A phenylalanine on a β-strand, set among isoleucines and charged side chains, was the most distinctive residue of the site examined here. The target was a YopX protein domain-containing protein from Brumimicrobium, or possibly one domain of it, and the binder was a helical miniprotein of 87 residues.

Target sequence: MILTIFILSRISLIMNRKYTGKYHDVDQNDIPFSVQFSMNVVFDSKMIFKGKVWEEVFSKKTDKFLSVKGFIDEDHISFIKQYPCFFSSDINGELIIDCSKPGHEVIYDGYWNEEKGIWEGEWEVEGETNLLGTDDVISDIYTGDFEMKMD

Starting binder sequence: GAFAALLYEIEVIAERSDDPETRAMLARAARVVLRVRAGDTTGLSEEQLEAVRFLLERVRTPEGRRLYRRDPREFLRAAAIIAEGAR

The two are predicted to dock like this:
């Protein structure tokens, strides 16, 4: 009885997890900022997870969750975070939302930091910029840091 | 290991493919990868095992995974080798 209850409790904890954390970026004036988020996911037997992310800035403005799919492999975590709407910042730093366009995919890769008891790593997203003096567009990669812990 | 990473990349690349034959091949490759993870290499050729090891090493890093997501041709060739003979 007690062992069975303990085993079922452990199985439940493995299947469902909540993480809270922050990602770090810079604004158009290179001023650092951070965004708090929570991530609620369900793992399968392959240690692949799916779930939702709530971000303090985007989700508060839009009342929409982001979706996430990823994996944990030993001390490595990786996930793709999908915004439901396209967004950008105007010249004043104001968030412009367009839900008629597909949102960004942001790739997260991190590792378990045993001394701090957190997951930490980097995010990456592909962006486009115009070549100076032309209408040509080039792809560029934007990166930043993140950390998160299981609640 | 990197088996979770490899199984995940198989799923991502399959979801992005609009070719049913490619998706079916990737499903067969995933079944072989699951066997190798479980330690069951019965009936697998050296070529299949080497392809599994090759992909495991390439998907260990974020850089390798990003490369395959942008251009999956090498991944698909190796996955086809892994899937060879799977039922």
């Amino acid at each position: 009885m007690i062992l069975t209850i303990f085993i079922l409790s452990r199985i439940s904890l493995i299947m469902n997890r909540k993480y809270t954390g922050k990602y770090h970026d810079v604004d158009q004036n290179d001023i650092p900022f951070s965004v708090q988020f929570s991530m609620n996911v369900v793992f399968d037997s392959k240690m692949i997870f799916k779930g939702k992310v709530w971000e303090e800035v985007f989700s508060k403005k839009t009342d929409k969750f982001l979706s996430v799919k990823g994996f944990i492999d030993e001390d490595h975590i990786s996930f793709i975070k999908q915004y439901p709407c396209f967004f950008s910042s105007d010249i004043n730093g104001e968030l412009i939302i367009d839900c008629s366009k597909p949102g960004h995919e942001v790739i997260y890769d991190g590792y378990w930091n045993e001394e701090k008891g957190i997951w930490e790593g980097e995010w990456e997203v592909e962006g486009e910029t115009n070549l100076l003096g032309t209408d040509d567009v080039i792809s560029d990669i934007y990166t930043g840091d993140f950390e998160m812990k299981m609640d | 290991g990197a088996f979770a990473a490899l199984l995940y990349e198989i799923e991502v690349i399959a979801e992005r493919s609009d070719d049913p034959e490619t998706r079916a091949m990737l499903a067969r490759a995933a079944r072989v990868v699951l066997r190798v993870r479980a330690g069951d290499t019965t009936g697998l050729s050296e070529e299949q095992l080497e392809a599994v090891r090759f992909l495991l090493e390439r998907v260990r890093t974020p850089e390798g995974r990003r490369l395959y997501r942008r251009d999956p041709r090498e991944f698909l060739r190796a996955a086809a080798i892994i899937a060879e003979g799977a039922r």

All structures and outcomes were computed rather than measured, with each effect obtained by comparing how a structure prediction model rated the interfaces. Each variant added a mutation to the best design up to that point, called the current lead, and was compared with it. The first lead was the starting binder, which the model could not place reliably on the target.

## Variant 1: T22I

Predicted affinity rose with T22I, in the binder's second helix. The complex now had a credible arrangement, although I22 itself made no consistent contact with the target. Isoleucine is more hydrophobic than threonine and may have improved the binder's internal packing, but the contacts did not explain the gain. The variant became the current lead.

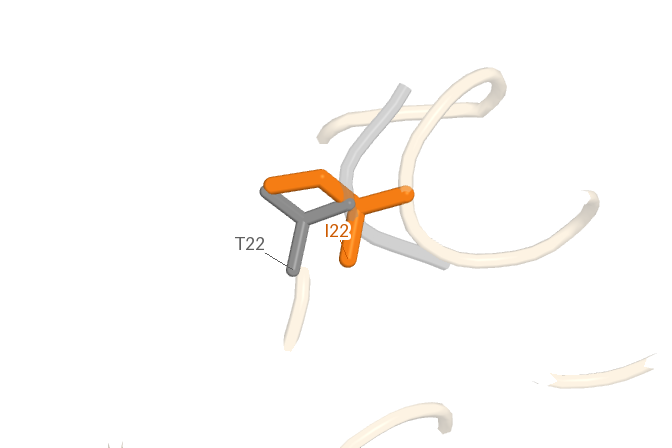
Close-up of T22I, with no target residue near enough to be drawn; in the close-ups the old side chain is gray, the new one orange and target residues blue. These views use one predicted model apiece and draw its polar contacts as dashes; some don't hold up in repeat predictions, and the text doesn't count them.

## Variant 2: R66V

R66V scored far below the current lead. In the lead, R66 on the fourth helix formed a salt bridge with target E124. With valine, which is short and uncharged, the model no longer settled on a binding arrangement. The missing charge pair was a plausible cause, and arginine was kept.

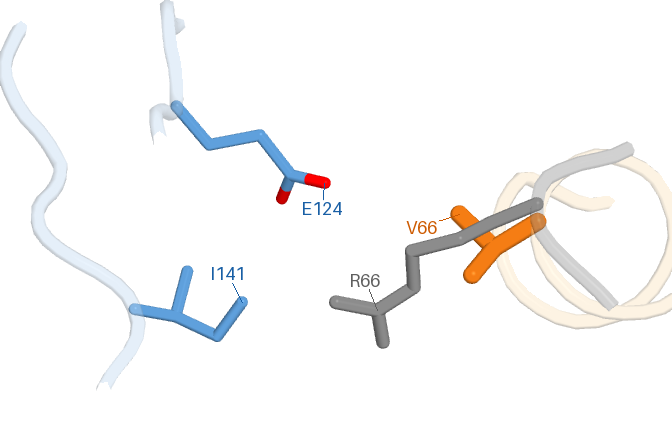
R66V laid onto the earlier design's pose, with target E124 and I141.

## Variant 3: E11D

The E11D variant was predicted to bind much more weakly. E11, on the first helix, had formed a salt bridge with target K50, whereas the variant could not be placed with any certainty. Aspartate retains the negative charge but is one methylene shorter and less favorable in a helix. Charge alone therefore seemed insufficient here, and the mutation was dropped.

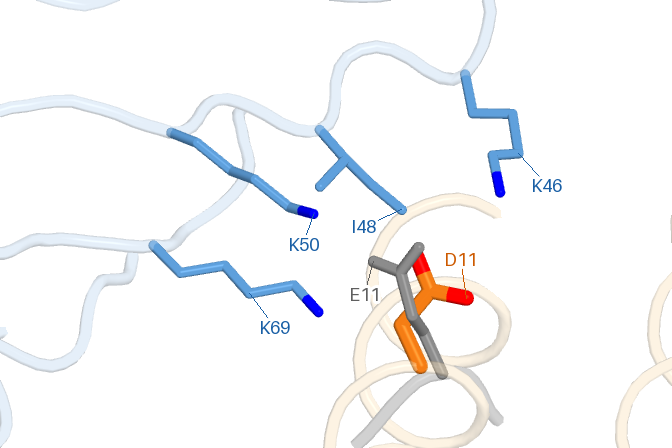
E11D beside target K46, I48, K50 and K69.

## Variant 4: E11W

Predicted affinity fell steeply with E11W. A bulky, neutral ring replaced the carboxylate that had paired with target K50, and the model again found no dependable arrangement. Together with the aspartate result, this suggested that the neighboring target lysines called for an acidic group on a side chain long enough to reach them. E11 stayed.

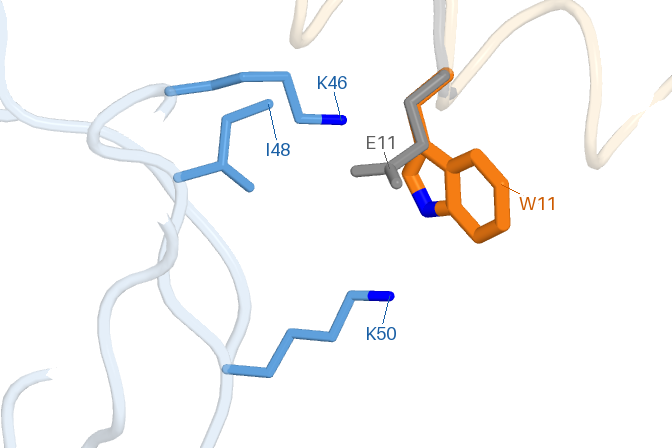
E11W superimposed on the earlier design's pose, with target K46, I48 and K50.

## Variant 5: A30E

A30E scored far above the current lead. A30, on the second helix, had made no lasting contact with the target, while the longer, acidic E30 formed a salt bridge with K46 in a target loop. The gain probably came from giving that lysine a complementary charge and tying the second helix into the interface. The new lead carried T22I+A30E.

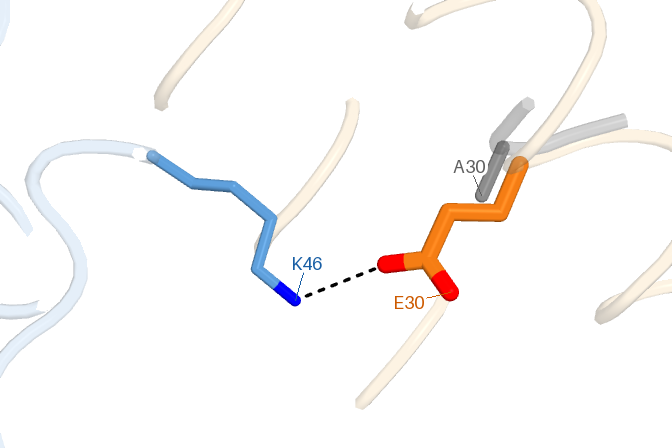
A30E with target K46.

## Variant 6: E11K

E11K was predicted to be very harmful. In the updated lead, E11 formed salt bridges with target K46 and K69, although it also lay close to the like-charged target D44. The lysine variant had no reliable placement. Any benefit of a positive charge near D44 was presumably outweighed by repulsion from the lysines and the loss of the bridges. Glutamate, which alone among the residues tried combined negative charge with reach, was retained.

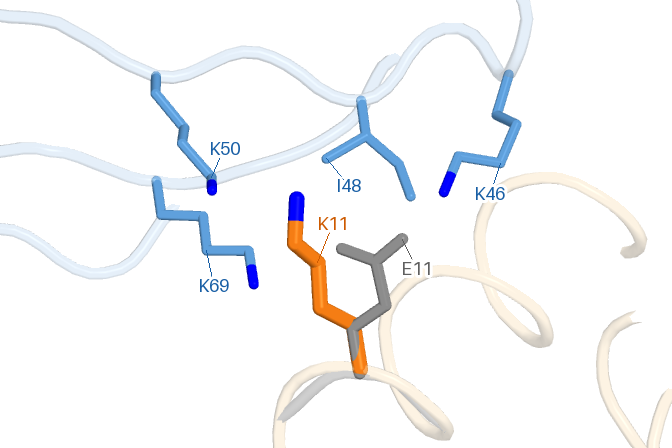
E11K laid onto the earlier design's pose, with target K46, I48, K50 and K69.

## Variant 7: E15P

With E15P, predicted affinity fell sharply. E15, on the first helix, had formed a salt bridge with target K69, whereas P15 made no persistent contact. The adjacent binder residue R16 also lost its bridge to target E105, while E11 gained packing against target I48. Proline lacks a backbone amide hydrogen and tends to distort helices, so the damage may have come from the altered backbone as well as the missing charge. The mutation was not carried forward.

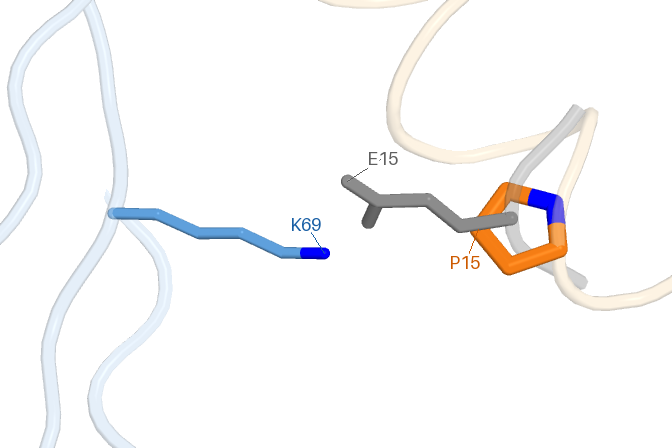
E15P with target K69.

## Variant 8: R66N

The R66N variant was predicted to bind more weakly than the current lead. Where R66 had formed a salt bridge with target E124, N66 only grazed E124 and I107. Asparagine is polar but, like valine, short and neutral. Both substitutions were consistent with a need for a long, positively charged side chain opposite E124, and R66 remained.

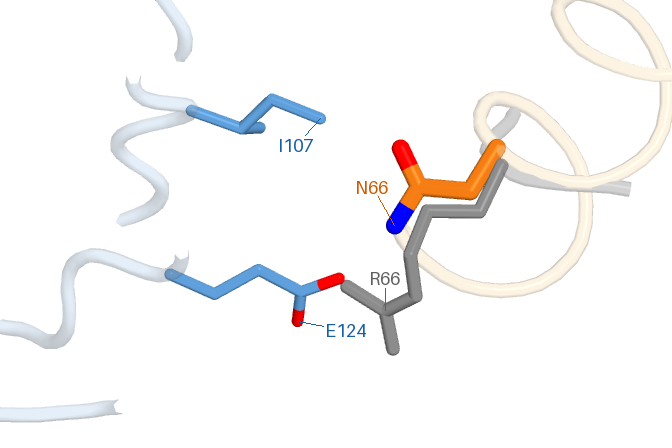
R66N beside target I107 and E124.

## Variant 9: V12L

Predicted affinity rose substantially with V12L. V12, on the first helix, had not engaged the target in any sustained way, but L12 packed against I80 on a target strand. Leucine extends one carbon farther than valine, which apparently let it reach this hydrophobic side chain. Its stronger preference for helices may also have helped. The current lead became T22I+A30E+V12L.

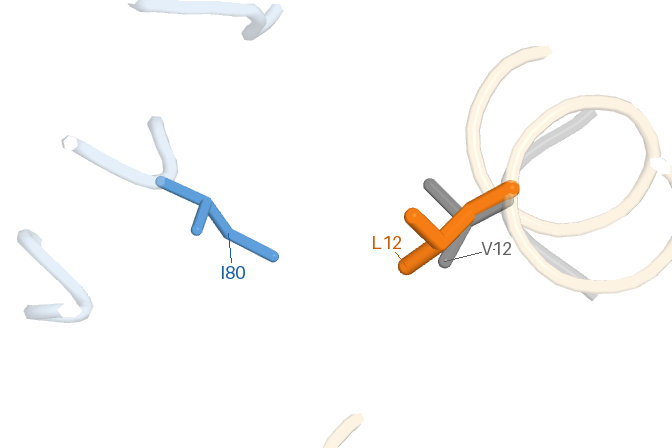
V12L with target I80.

## Variant 10: A4P

A4P scored about level with the current lead. A4, near the start of the first helix, packed against target F71 and D73 and made a backbone hydrogen bond to D73. P4 kept that packing and also touched target M47, but the backbone hydrogen bonds to D73 from both position 4 and binder F3 were lost. The added packing may have offset them, and proline is usually easier to accommodate in a helix's first turn than farther along. With no clear gain, alanine was kept.

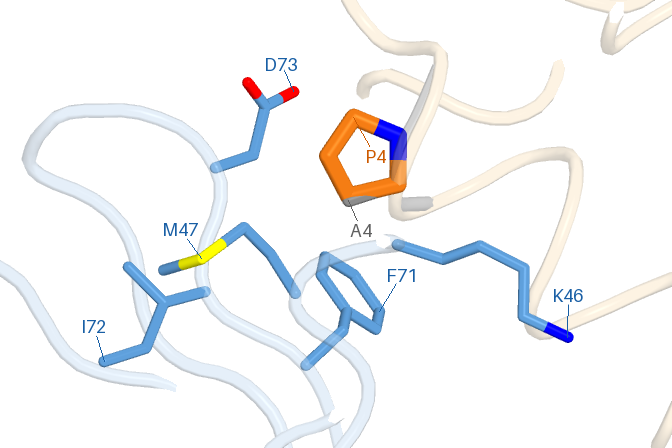
A4P among target K46, M47, F71, I72 and D73.

## Variant 11: G1S

G1S left predicted affinity essentially unchanged. G1, at the binder's N-terminus, only brushed target D73 and E74, while S1 made a backbone hydrogen bond to E74. A bond at an exposed, probably mobile chain end competes with water and may add little. The lead did not change.

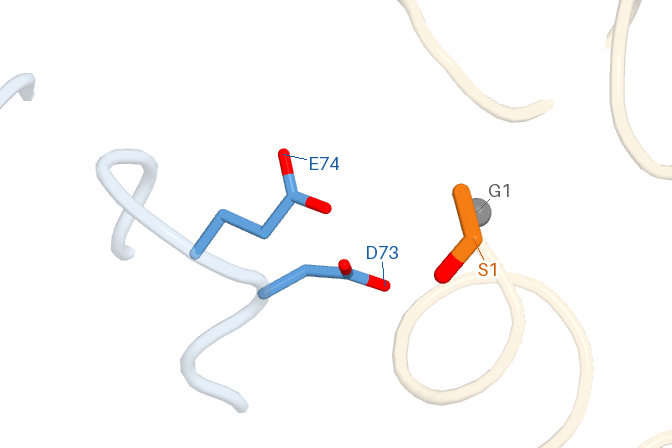
G1S with target D73 and E74.

## Variant 12: R73A

R73A, in the binder's fifth helix, was predicted to be harmless. Neither the arginine nor the alanine was in regular contact with the target, which fitted the lack of effect from removing a large, charged side chain. The mutation offered no advantage and was not adopted.

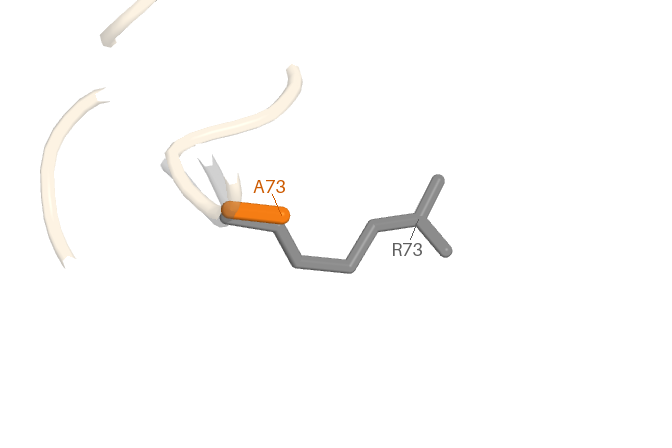
R73A, with no target residue close enough to be shown.

## Variant 13: A5L

The A5L variant was predicted to bind far more weakly. A5, on the first helix, had packed against target F71, and with leucine in its place the model could not dock the binder convincingly. The alanine methyl group probably filled the available space, so that a larger side chain would push the helix away from the ring. Alanine was retained.

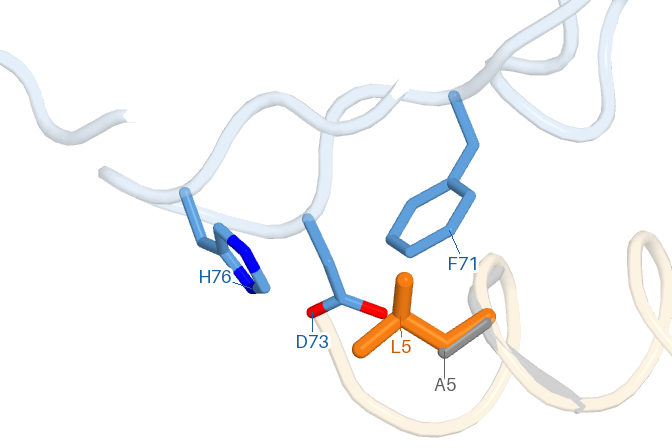
A5L overlaid on the earlier design's pose, with target F71, D73 and H76.

## Variant 14: R16K

Predicted affinity fell with R16K. R16, on the first helix, formed a salt bridge with target E105, whereas K16 held no stable contact. Binder E11 also lost its bridge to target K69. Lysine preserves the charge but lacks the reach and the broad hydrogen-bonding guanidinium group of arginine, which may have been needed to hold E105. The lead kept R16.

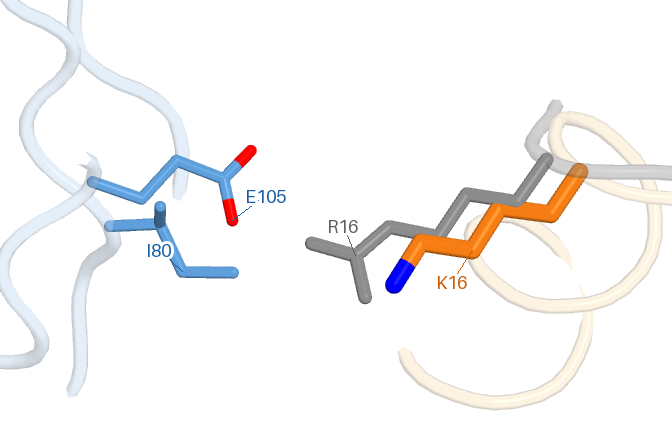
R16K beside target I80 and E105.

## Variant 15: G1H

G1H scored about the same as the current lead. In place of the marginal contacts of G1, H1 packed against target E74 and hydrogen-bonded to it, and a salt bridge appeared between binder R70 and target E126. As with serine, new contacts brought no clear benefit, suggesting that the terminal position contributed little. Glycine stayed.

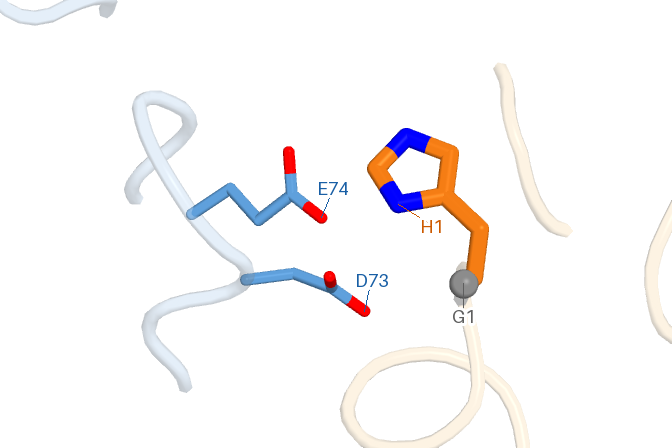
G1H with target D73 and E74.

## Variant 16: R37F

R37F scored below the current lead. R37, on the second helix, had lightly touched target S45 and K46, and F37 made no consistent contact. Binder R70 gained a salt bridge with target E126, but the backbone hydrogen bonds from binder F3 and A4 to target D73 were lost. This pattern suggested a small shift of the binder, although the contacts did not show why phenylalanine would cause one. The mutation was discarded.

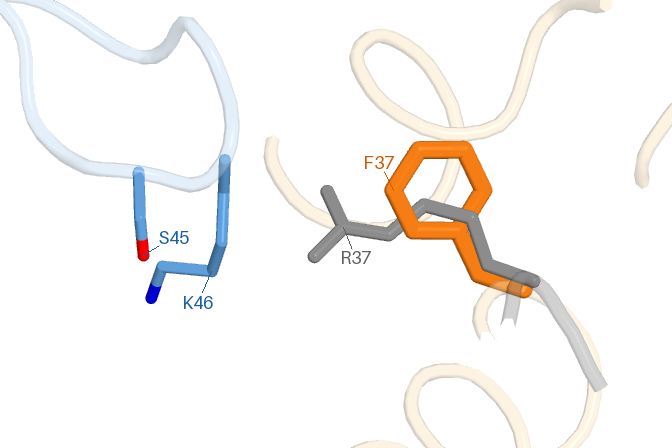
R37F with target S45 and K46.

## Final design and preferences of the site

The best design overall was T22I+A30E+V12L. It scored far above the starting binder, and its interface was modelled with confidence.

Final binder sequence: GAFAALLYEIELIAERSDDPEIRAMLARAERVVLRVRAGDTTGLSEEQLEAVRFLLERVRTPEGRRLYRRDPREFLRAAAIIAEGAR

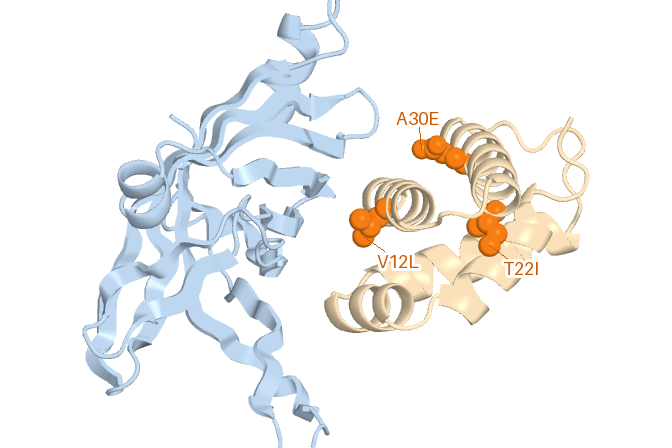
The whole final complex, with the target pale blue, the binder pale orange and the side chains that differ from the start as orange spheres.

The predictions favored a first helix laid closely against the target's strands, with small residues at binder positions 4 and 5 over target F71 and a leucine at position 12 reaching target I80. Binder Y8 packed against target I48, K69, G70 and F71 and hydrogen-bonded to the K69 backbone. Binder L7 and L34 packed against target K46, while P62 and R65 engaged target H76 and D109, with R65 also resting on F71. These last five residues and Y8 were never varied, so their importance was inferred from the structure alone.

Around this core, the predictions favored long side chains of complementary charge: glutamates at binder positions 11, 15 and 30 for target K46 and K69, and arginines at 16 and 66 for target E105 and E124. Isoleucine was preferred to threonine at position 22, apparently for an indirect reason, while the changes at positions 1 and 73 made little difference. The changes to avoid, by these predictions, were added bulk at position 5, proline at 15, phenylalanine at 37, and shortening, neutralizing or reversing the charged side chains that formed the salt bridges, even by swaps as conservative as glutamate to aspartate or arginine to lysine.